# Side chains at the interface between a minibinder and EspC

A methionine stood out in the target's helical binding site, where it met both a phenylalanine and a glutamate of the starting design. The target was the excreted virulence factor EspC from Saccharopolyspora shandongensis, and the design was an 86-residue minibinder with four helices. All structures and binding effects described here were computed, and none was measured.

Target sequence: MSALERVLADVDAALMGISTGQQGIVHAQECLDEAGRPDGLGMLLGSRDEGALHALECADRAANELVRLHQMLSKIHDAVTPVAPVDQRKAGRRSKTVDW

Starting design: DEDEKEEILKALKEFDGKDFNDKFDSEFDKVMKLFEPVADYFSKKGNDDVLDIIKKAEKKVKKSKKKLKDFDSMDSSKLFKELMKD

Co-folded model of the target and the binder:
């Protein structure tokens, strides 16, 4: 295996790691959305209990931070993708015209 | 071929794995800290269903962090040396 092939394999492994990390964040977002159901966090809407209001605030901030983490991972994934020219045809299928 | 190597190394230098890991550790810690009051609230209320969902979310964040630590093993200086051998 040439040195270039080794570097490209390491880059590919890194992109898979980033993608797997993004999936973990998406799954956490889905869990937090599920917790937002009417008998969960939805129960706390309009509450005057300080513990409930704090929990709602923390859940909202956690959701925002998960979005930020996902955006950070997407930016790094996009920054690293040009060094993997072998996948440029596949990479273009989803982000060809829009970066999300 | 040498132009391709230069572009790869430039992209890798813009992405410093150590700096990346430090920034993401901070963000992961912030998220984990925010989950604590939520889990504590539902634990005290005895709502095990919602508590389990929040704990699952924590596990997903931890798994994501663990996967990104594998990425930290990528060292642009080391990759540069491998590329230049050829």
């Amino acid at each position: 295996m040439s040195a270039l092939e080794r570097v490209l394999a390491d880059v590919d492994a890194a992109l898979m790691g980033i993608s797997t990390g993004q999936q973990g964040i998406v799954h956490a977002q889905e869990c937090l959305d599920e917790a937002g159901r009417p008998d969960g966090l939805g129960m706390l809407l309009g509450s005057r209990d300080e513990g409930a209001l704090h929990a709602l605030e923390c859940a909202d901030r956690a959701a925002n931070e998960l979005v930020r983490l996902h955006q950070m991972l997407s930016k790094i994934h996009d920054a690293v993708t040009p060094v993997a020219p072998v996948d440029q045809r596949k990479a273009g299928r989803r982000s060809k015209t829009v970066d999300w | 071929d040498e132009d391709e190597k230069e572009e790869i190394l430039k992209a890798l230098k813009e992405f410093d794995g150590k700096d990346f890991n430090d920034k993401f550790d901070s963000e992961f810690d912030k998220v984990m800290k925010l989950f604590e009051p939520v889990a504590d609230y539902f634990s005290k209320k005895g709502n095990d269903d919602v508590l389990d969902i929040i704990k699952k979310a924590e596990k997903k964040v931890k798994k994501s962090k663990k996967k990104l630590k594998d990425f930290d093993s990528m060292d642009s200086s080391k990759l540069f040396k491998e590329l230049m051998k050829d």

Each mutant was built on the running best, initially the starting design, and its substitutions were carried forward only where stated.

## Helix 2 and the middle of helix 3

The first mutant changed binder aspartate 3 to lysine, tyrosine 41 to phenylalanine and glutamate 82 to alanine. The predicted call was little change in binding. Binder Phe41 covered target Leu44, Gly51, Ala52 and Ala55 as tyrosine had, suggesting that the hydroxyl was dispensable. Binder Ala82 gave up a salt bridge to target Arg6, while position 3 made no lasting contact in either form.

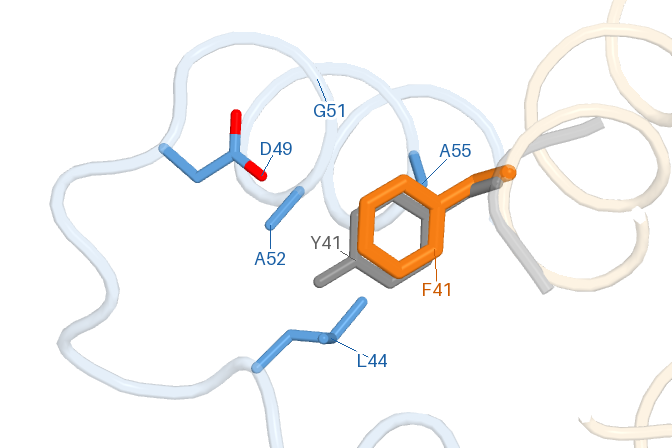
Binder tyrosine 41 (gray) to phenylalanine (orange), with target Leu44, Gly51, Ala52 and Ala55 in blue. In every panel, a dashed line is a polar contact in that particular model; a bond that most other predictions lack is treated as absent in the text.

Binding-wise, the mutant with lysine 30 to histidine, proline 37 to valine and lysine 60 to leucine was predicted to be essentially unchanged. Binder His30 removed a positive charge near target Arg68 and hydrogen-bonded to target Arg61 and Glu65. Binder Val37 and Leu60 kept their predecessors' partners. Nonpolar contacts lost along helix 2 may have offset the new bonds.

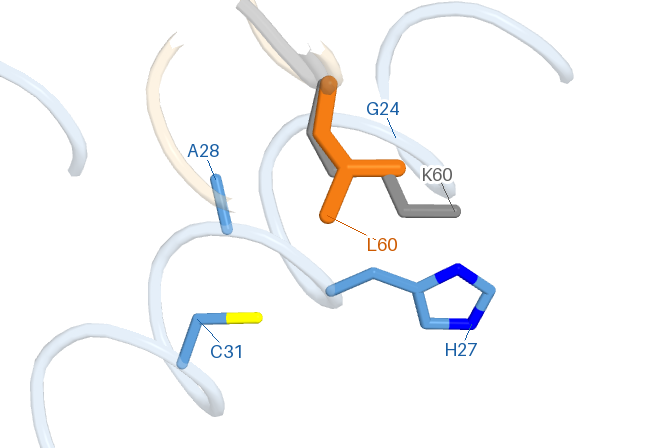
Binder lysine 60 to leucine, beside target His27, Ala28 and Cys31.

Changing glutamate 7 to arginine, tyrosine 41 to phenylalanine and phenylalanine 71 to isoleucine left predicted binding about the same. Binder Arg7 bonded to the backbone of target Pro82, and position 71 traded target Ala14 for Ile18. Exchanging one nonpolar partner for another plausibly cost little, and binder Phe41 again matched tyrosine's contacts.

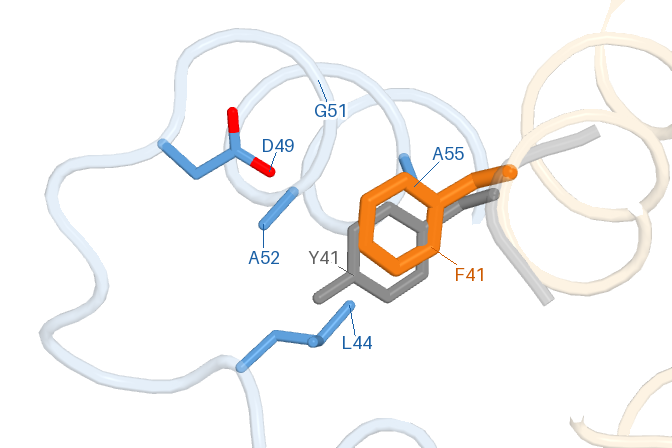
Binder tyrosine 41 to phenylalanine, near target Leu44, Gly51, Ala52 and Ala55.

Taken as a whole, the mutant with glutamate 27 to leucine, lysine 60 to tyrosine and lysine 67 to asparagine was expected to bind more tightly, and it became the running best. Binder Leu27 still met target Leu69 and Met72 but no longer held a negative charge near target Glu65. Binder Tyr60 extended beyond target His27 and Ala28 to Cys31 and Trp100. Binder Lys63 also engaged the target's tail, at Trp100 and the Asp99 backbone, while binder Asn67 stayed against target Thr20. Charge relief and the broad ring were both plausible contributors.

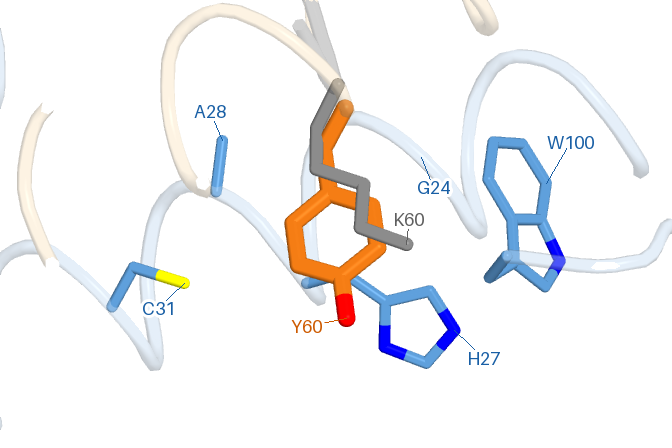
Binder lysine 60 to tyrosine, with target His27, Ala28, Cys31 and Trp100.

With phenylalanine 24 to leucine and tyrosine 41 to phenylalanine in place, the running best was outperformed in predicted binding, and both substitutions were carried forward. Binder Leu24 retained target Met72, Leu73 and Ile76 but released Leu69, and position 41 kept its partners. The earlier neutral mutants containing Phe41 pointed toward a better fit by leucine, although neither substitution was tested alone.

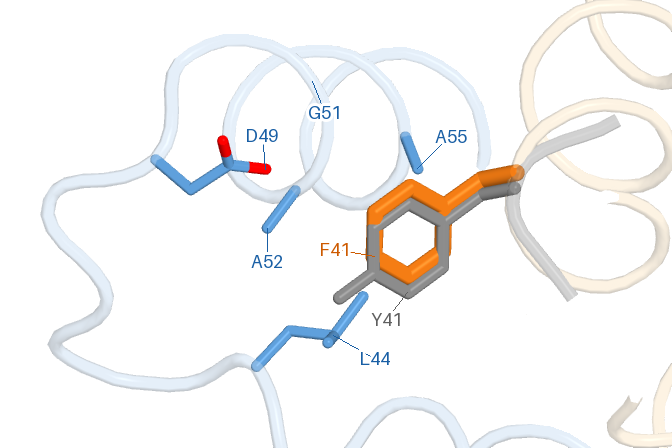
Binder tyrosine 41 to phenylalanine, alongside target Leu44, Gly51, Ala52 and Ala55.

## Helix 3 and its surroundings

Changing aspartate 49 to serine, lysine 63 to glutamine and asparagine 67 to serine appeared to impair modelled binding. Binder Ser49 gained a hydrogen bond to target Arg37, and binder Ser67 bonded to the backbone of target Gly17 and Gly21. However, binder Gln63 lost lysine's hold on the target's tail, and binder Tyr60 parted from target Trp100. Hydrogen bonds that compete with water may have been poor compensation.

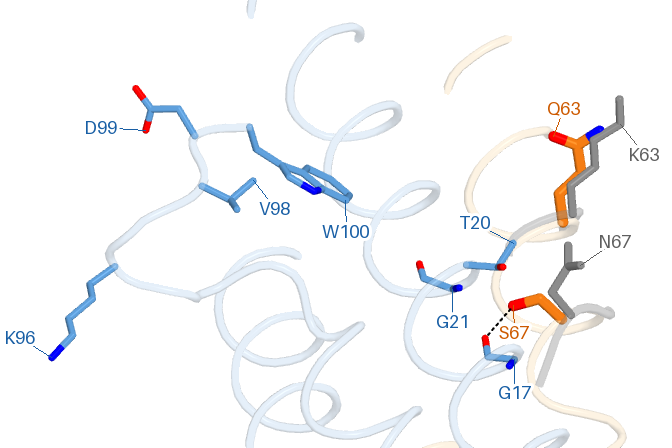
Binder asparagine 67 to serine and lysine 63 to glutamine, with target Gly17, Thr20, Gly21, Asp99 and Trp100.

Next came serine 64 to alanine, aspartate 70 to proline and leucine 79 to methionine. The predicted call was enhanced binding, making this mutant the running best. Binder Ala64 gave up a backbone hydrogen bond but stayed against target Gly21, Gly24 and Ile25, a surface suited to a small methyl group. Binder Pro70 reached target Ala13, and binder Met79 added target Asp10. Binder Phe71 also gained target Ala14 and Val80, so the benefit may have come from closer packing overall.

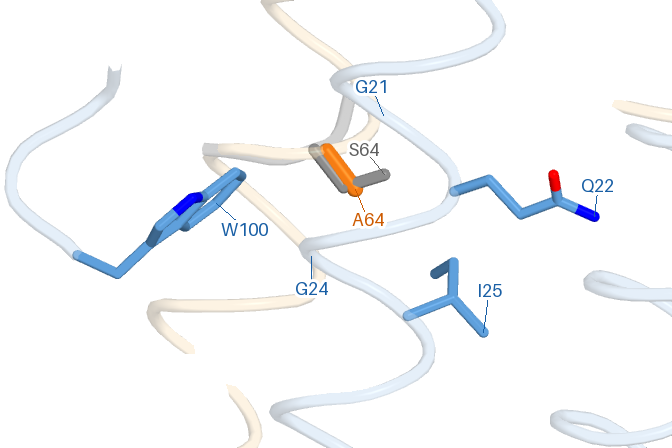
Binder serine 64 to alanine, facing target Gly21, Gly24 and Ile25.

In predicted binding, the mutant with phenylalanine 15 to isoleucine, isoleucine 53 to serine and methionine 74 to leucine was impaired. Binder Ser53 kept target Ala35 but lost Cys31 and Glu34. Binder Leu74 left target Val80 and gained Asp10 and Val11, while binder Ile15 retained the ring's partners. Reduced nonpolar coverage was a possible cause.

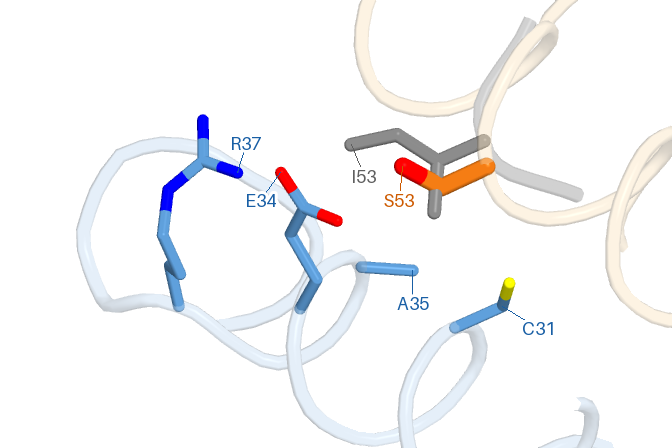
Binder isoleucine 53 to serine, beside target Cys31, Glu34 and Ala35.

Changing valine 31 to isoleucine, isoleucine 53 to serine and leucine 83 to isoleucine left computed binding roughly unchanged. Binder Ser53 shed the same contacts as before, binder Ile31 added target Leu69, and binder Ile83 lost target Ala3. Either serine was inexpensive here or its companions compensated.

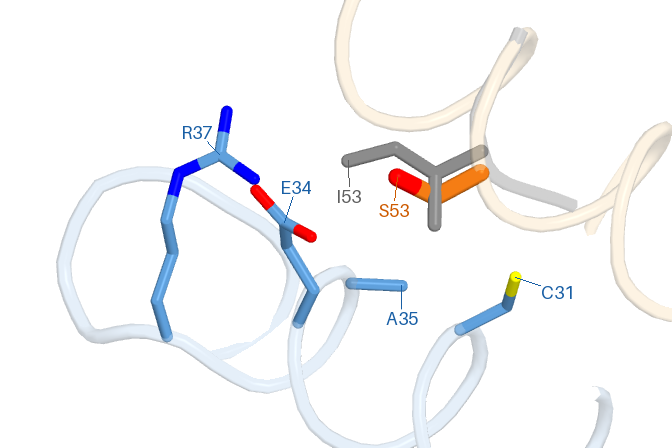
Binder isoleucine 53 to serine, with target Cys31, Glu34, Ala35 and Arg37.

Taken together, isoleucine 8 to valine, alanine 11 to aspartate and isoleucine 53 to serine were expected to loosen binding. Binder Val8 exchanged target Leu8 and Val83 for Leu4. Binder Asp11 placed a charge against nonpolar target Pro82 and Val83, where shedding water would probably be costly. The losses at position 53 recurred, and binder Tyr60 and Lys63 lost contacts with the target's tail.

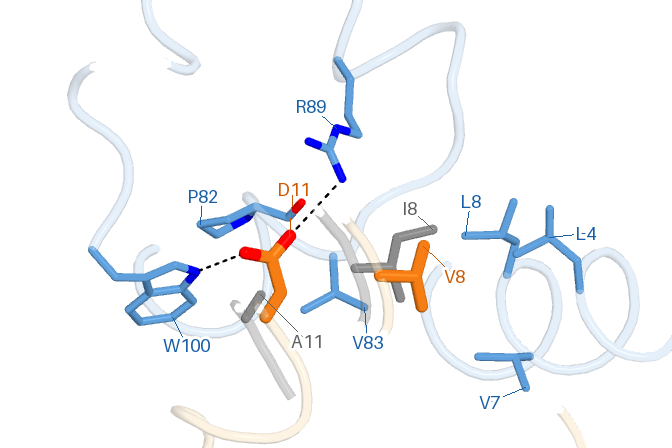
Binder alanine 11 to aspartate and isoleucine 8 to valine, near target Leu4, Leu8, Pro82 and Val83.

## Helix 2 and the patch around target Val80

With leucine 34 to alanine, proline 37 to glycine and aspartate 49 to lysine in place, the running best was about matched in predicted binding. Binder Ala34 kept target Arg61 and Ala62 but lost Cys58, which binder Gly37 only grazed. Binder Lys49 merely brushed target Asp39. Close coverage of target His54 and Cys58 therefore seemed dispensable.

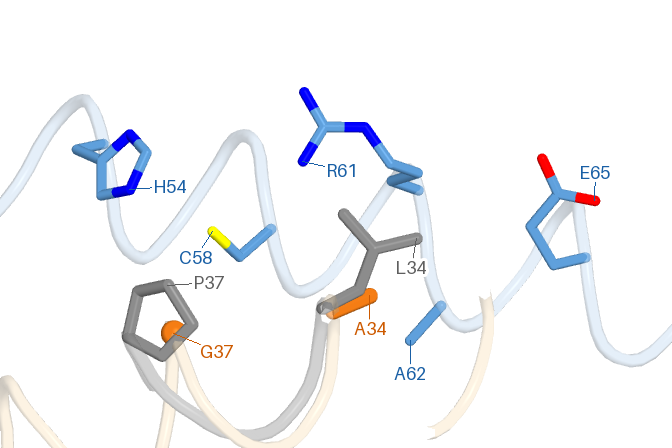
Binder leucine 34 to alanine and proline 37 to glycine, opposite target His54, Cys58, Arg61 and Ala62.

Changing proline 70 to leucine and phenylalanine 71 to isoleucine appeared to impair computed binding. Binder Leu70 still met target Ala13, but where binder Phe71 had spanned target Ala14, Ile18, Ile76 and Val80, isoleucine reached only Ile18. Isoleucine may have been tolerated earlier because the starting ring had not formed this bridge. A cost from losing proline also remained possible.

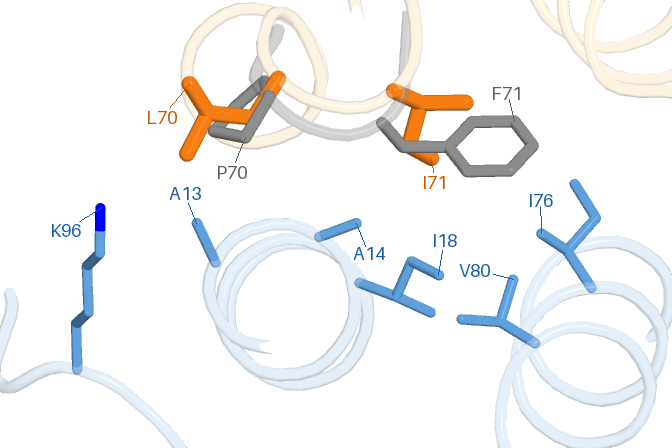
Binder phenylalanine 71 to isoleucine and proline 70 to leucine, with target Ala13, Ala14, Ile18, Ile76 and Val80.

Another mutant combined alanine 11 to arginine, phenylalanine 41 to tyrosine and phenylalanine 71 to glutamate. The predicted call was greatly reduced binding. Binder Glu71 lost all the ring's contacts, as might be expected of a charge facing a hydrophobic patch. Binder Arg11 traded target Pro82 and Val83 for backbone hydrogen bonds to target Asp78 and Ala79. Binder Tyr41 kept the same partners and seemed the least likely cause.

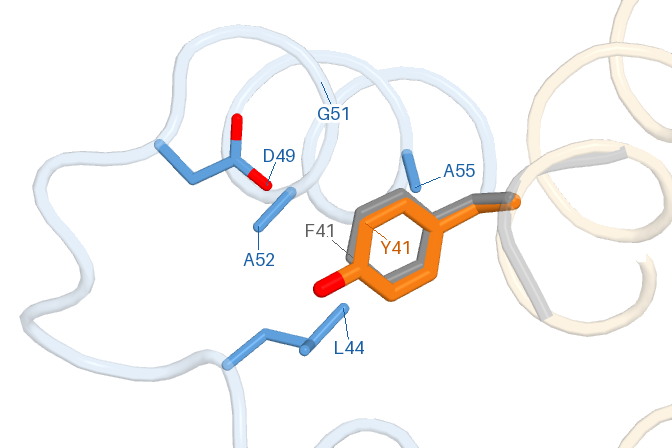
Binder phenylalanine 41 to tyrosine, beside target Leu44, Gly51, Ala52 and Ala55.

Binding-wise, the mutant with leucine 27 to tryptophan, valine 31 to isoleucine and phenylalanine 41 to tryptophan was predicted to be severely impaired. Each position kept its partners, while binder Trp27 added a hydrogen bond to target Glu65 and binder Trp41 reached target Asp49. Elsewhere, binder Ala11, Leu12 and Phe15 lost target Pro82, Val83 and Ala79, respectively. The bulky rings may have shifted the binder, since local contacts did not explain the drop.

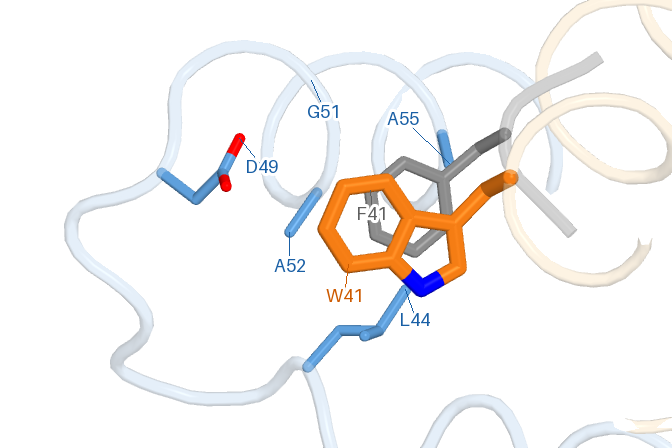
Binder phenylalanine 41 to tryptophan, with target Leu44, Asp49, Gly51, Ala52 and Ala55.

Changing glutamate 4 to aspartate, phenylalanine 15 to leucine and lysine 56 to alanine sharply weakened predicted binding. Binder Leu15 kept target Val80 but moved from Ala79 toward Ala14 and Ile76. Binder Ala56 scarcely reached target Cys31, and binder Asp4 lost already faint contacts. Binder Ala11, Leu12 and Phe20 also lost partners, suggesting that this end of the binder had settled differently.

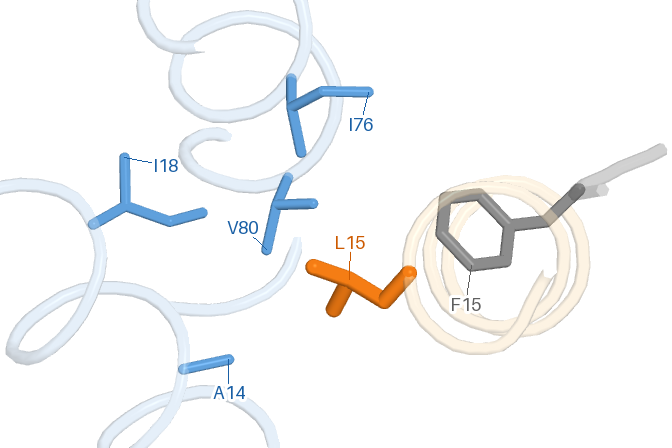
Binder phenylalanine 15 to leucine, with the old binder laid onto the new pose near target Ala14, Ile18, Ile76 and Val80.

Taken as a set, valine 38 to isoleucine, phenylalanine 41 to leucine and glutamate 82 to proline were expected to give far weaker binding. Binder Leu41 kept only target Leu44, leaving the Gly51, Ala52 and Ala55 surface that a flat ring had covered. Binder Ile38 retained valine's partners. Binder Pro82 had little contact but might have disturbed helix 4, so the missing ring was not the sole suspect.

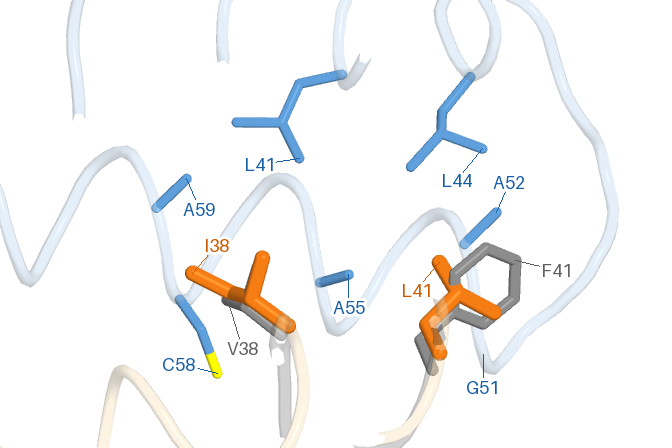
Binder phenylalanine 41 to leucine and valine 38 to isoleucine, with target Leu44, Gly51, Ala52, Ala55, Cys58 and Ala59.

Against a mutant with leucine 27 to glutamine, phenylalanine 41 to leucine and leucine 68 to asparagine, the running best was predicted to be much the better binder. Binder Leu41 again missed target Gly51 and Ala52, and binder Asn68 only skimmed target Ile18 and Leu73, where leucine had nestled. Hydrogen bonds from binder Gln27 to target Glu65 apparently could not repay the lost hydrophobic burial.

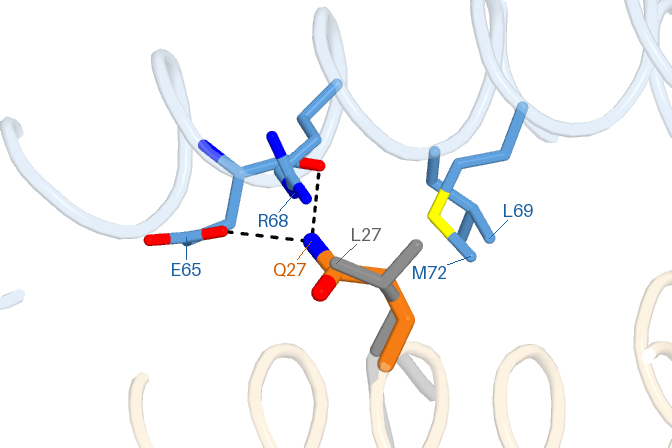
Binder leucine 27 to glutamine, beside target Glu65, Arg68, Leu69 and Met72.

## The whole interface

The overall best was the mutant that introduced binder Ala64, Pro70 and Met79, having inherited Leu24, Leu27, Phe41, Tyr60 and Asn67. It was predicted to bind far better than the starting design, and its interface was modelled with confidence.

Final design: DEDEKEEILKALKEFDGKDFNDKLDSLFDKVMKLFEPVADFFSKKGNDDVLDIIKKAEKYVKKAKKNLKPFDSMDSSKMFKELMKD

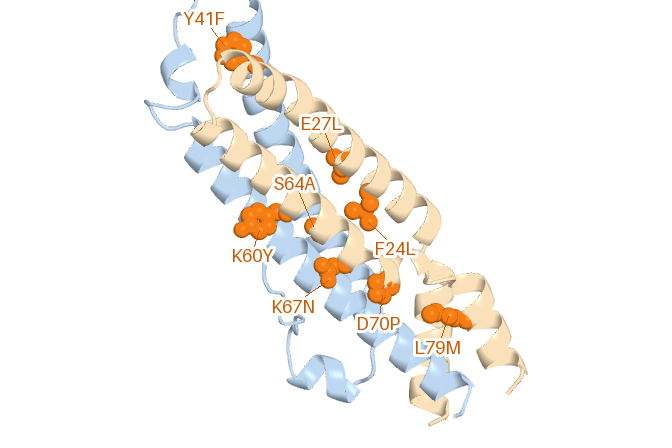
The final complex, with the target pale blue, the binder pale orange and side chains that differ from the start as orange spheres.

The predictions favored a largely nonpolar interface with side chains sized to the target's surface, although grouped substitutions left each position's role an inference. They favored phenylalanine or tyrosine at binder position 41, over target Gly51 and Ala52, and phenylalanine at binder position 71, bridging target Ile18 and Ile76. Binder leucines at 24, 27 and 68 suited the patch around target Met72 and Leu73, and a small residue at binder position 64 suited target Gly21 and Gly24. Binder Tyr60 and Lys63 held the target's tail, while binder Ile8, Ala11 and Phe15 covered the stretch from target Ala79 to Val83.

Binder positions 34 and 37 tolerated smaller side chains. The predictions disfavored mutants with charge at binder position 11 or 71, a polar residue at 68, aliphatic replacements for the rings at 15 or 41, or tryptophans at both 27 and 41. New hydrogen bonds did not rescue mutants that gave up the main nonpolar contacts.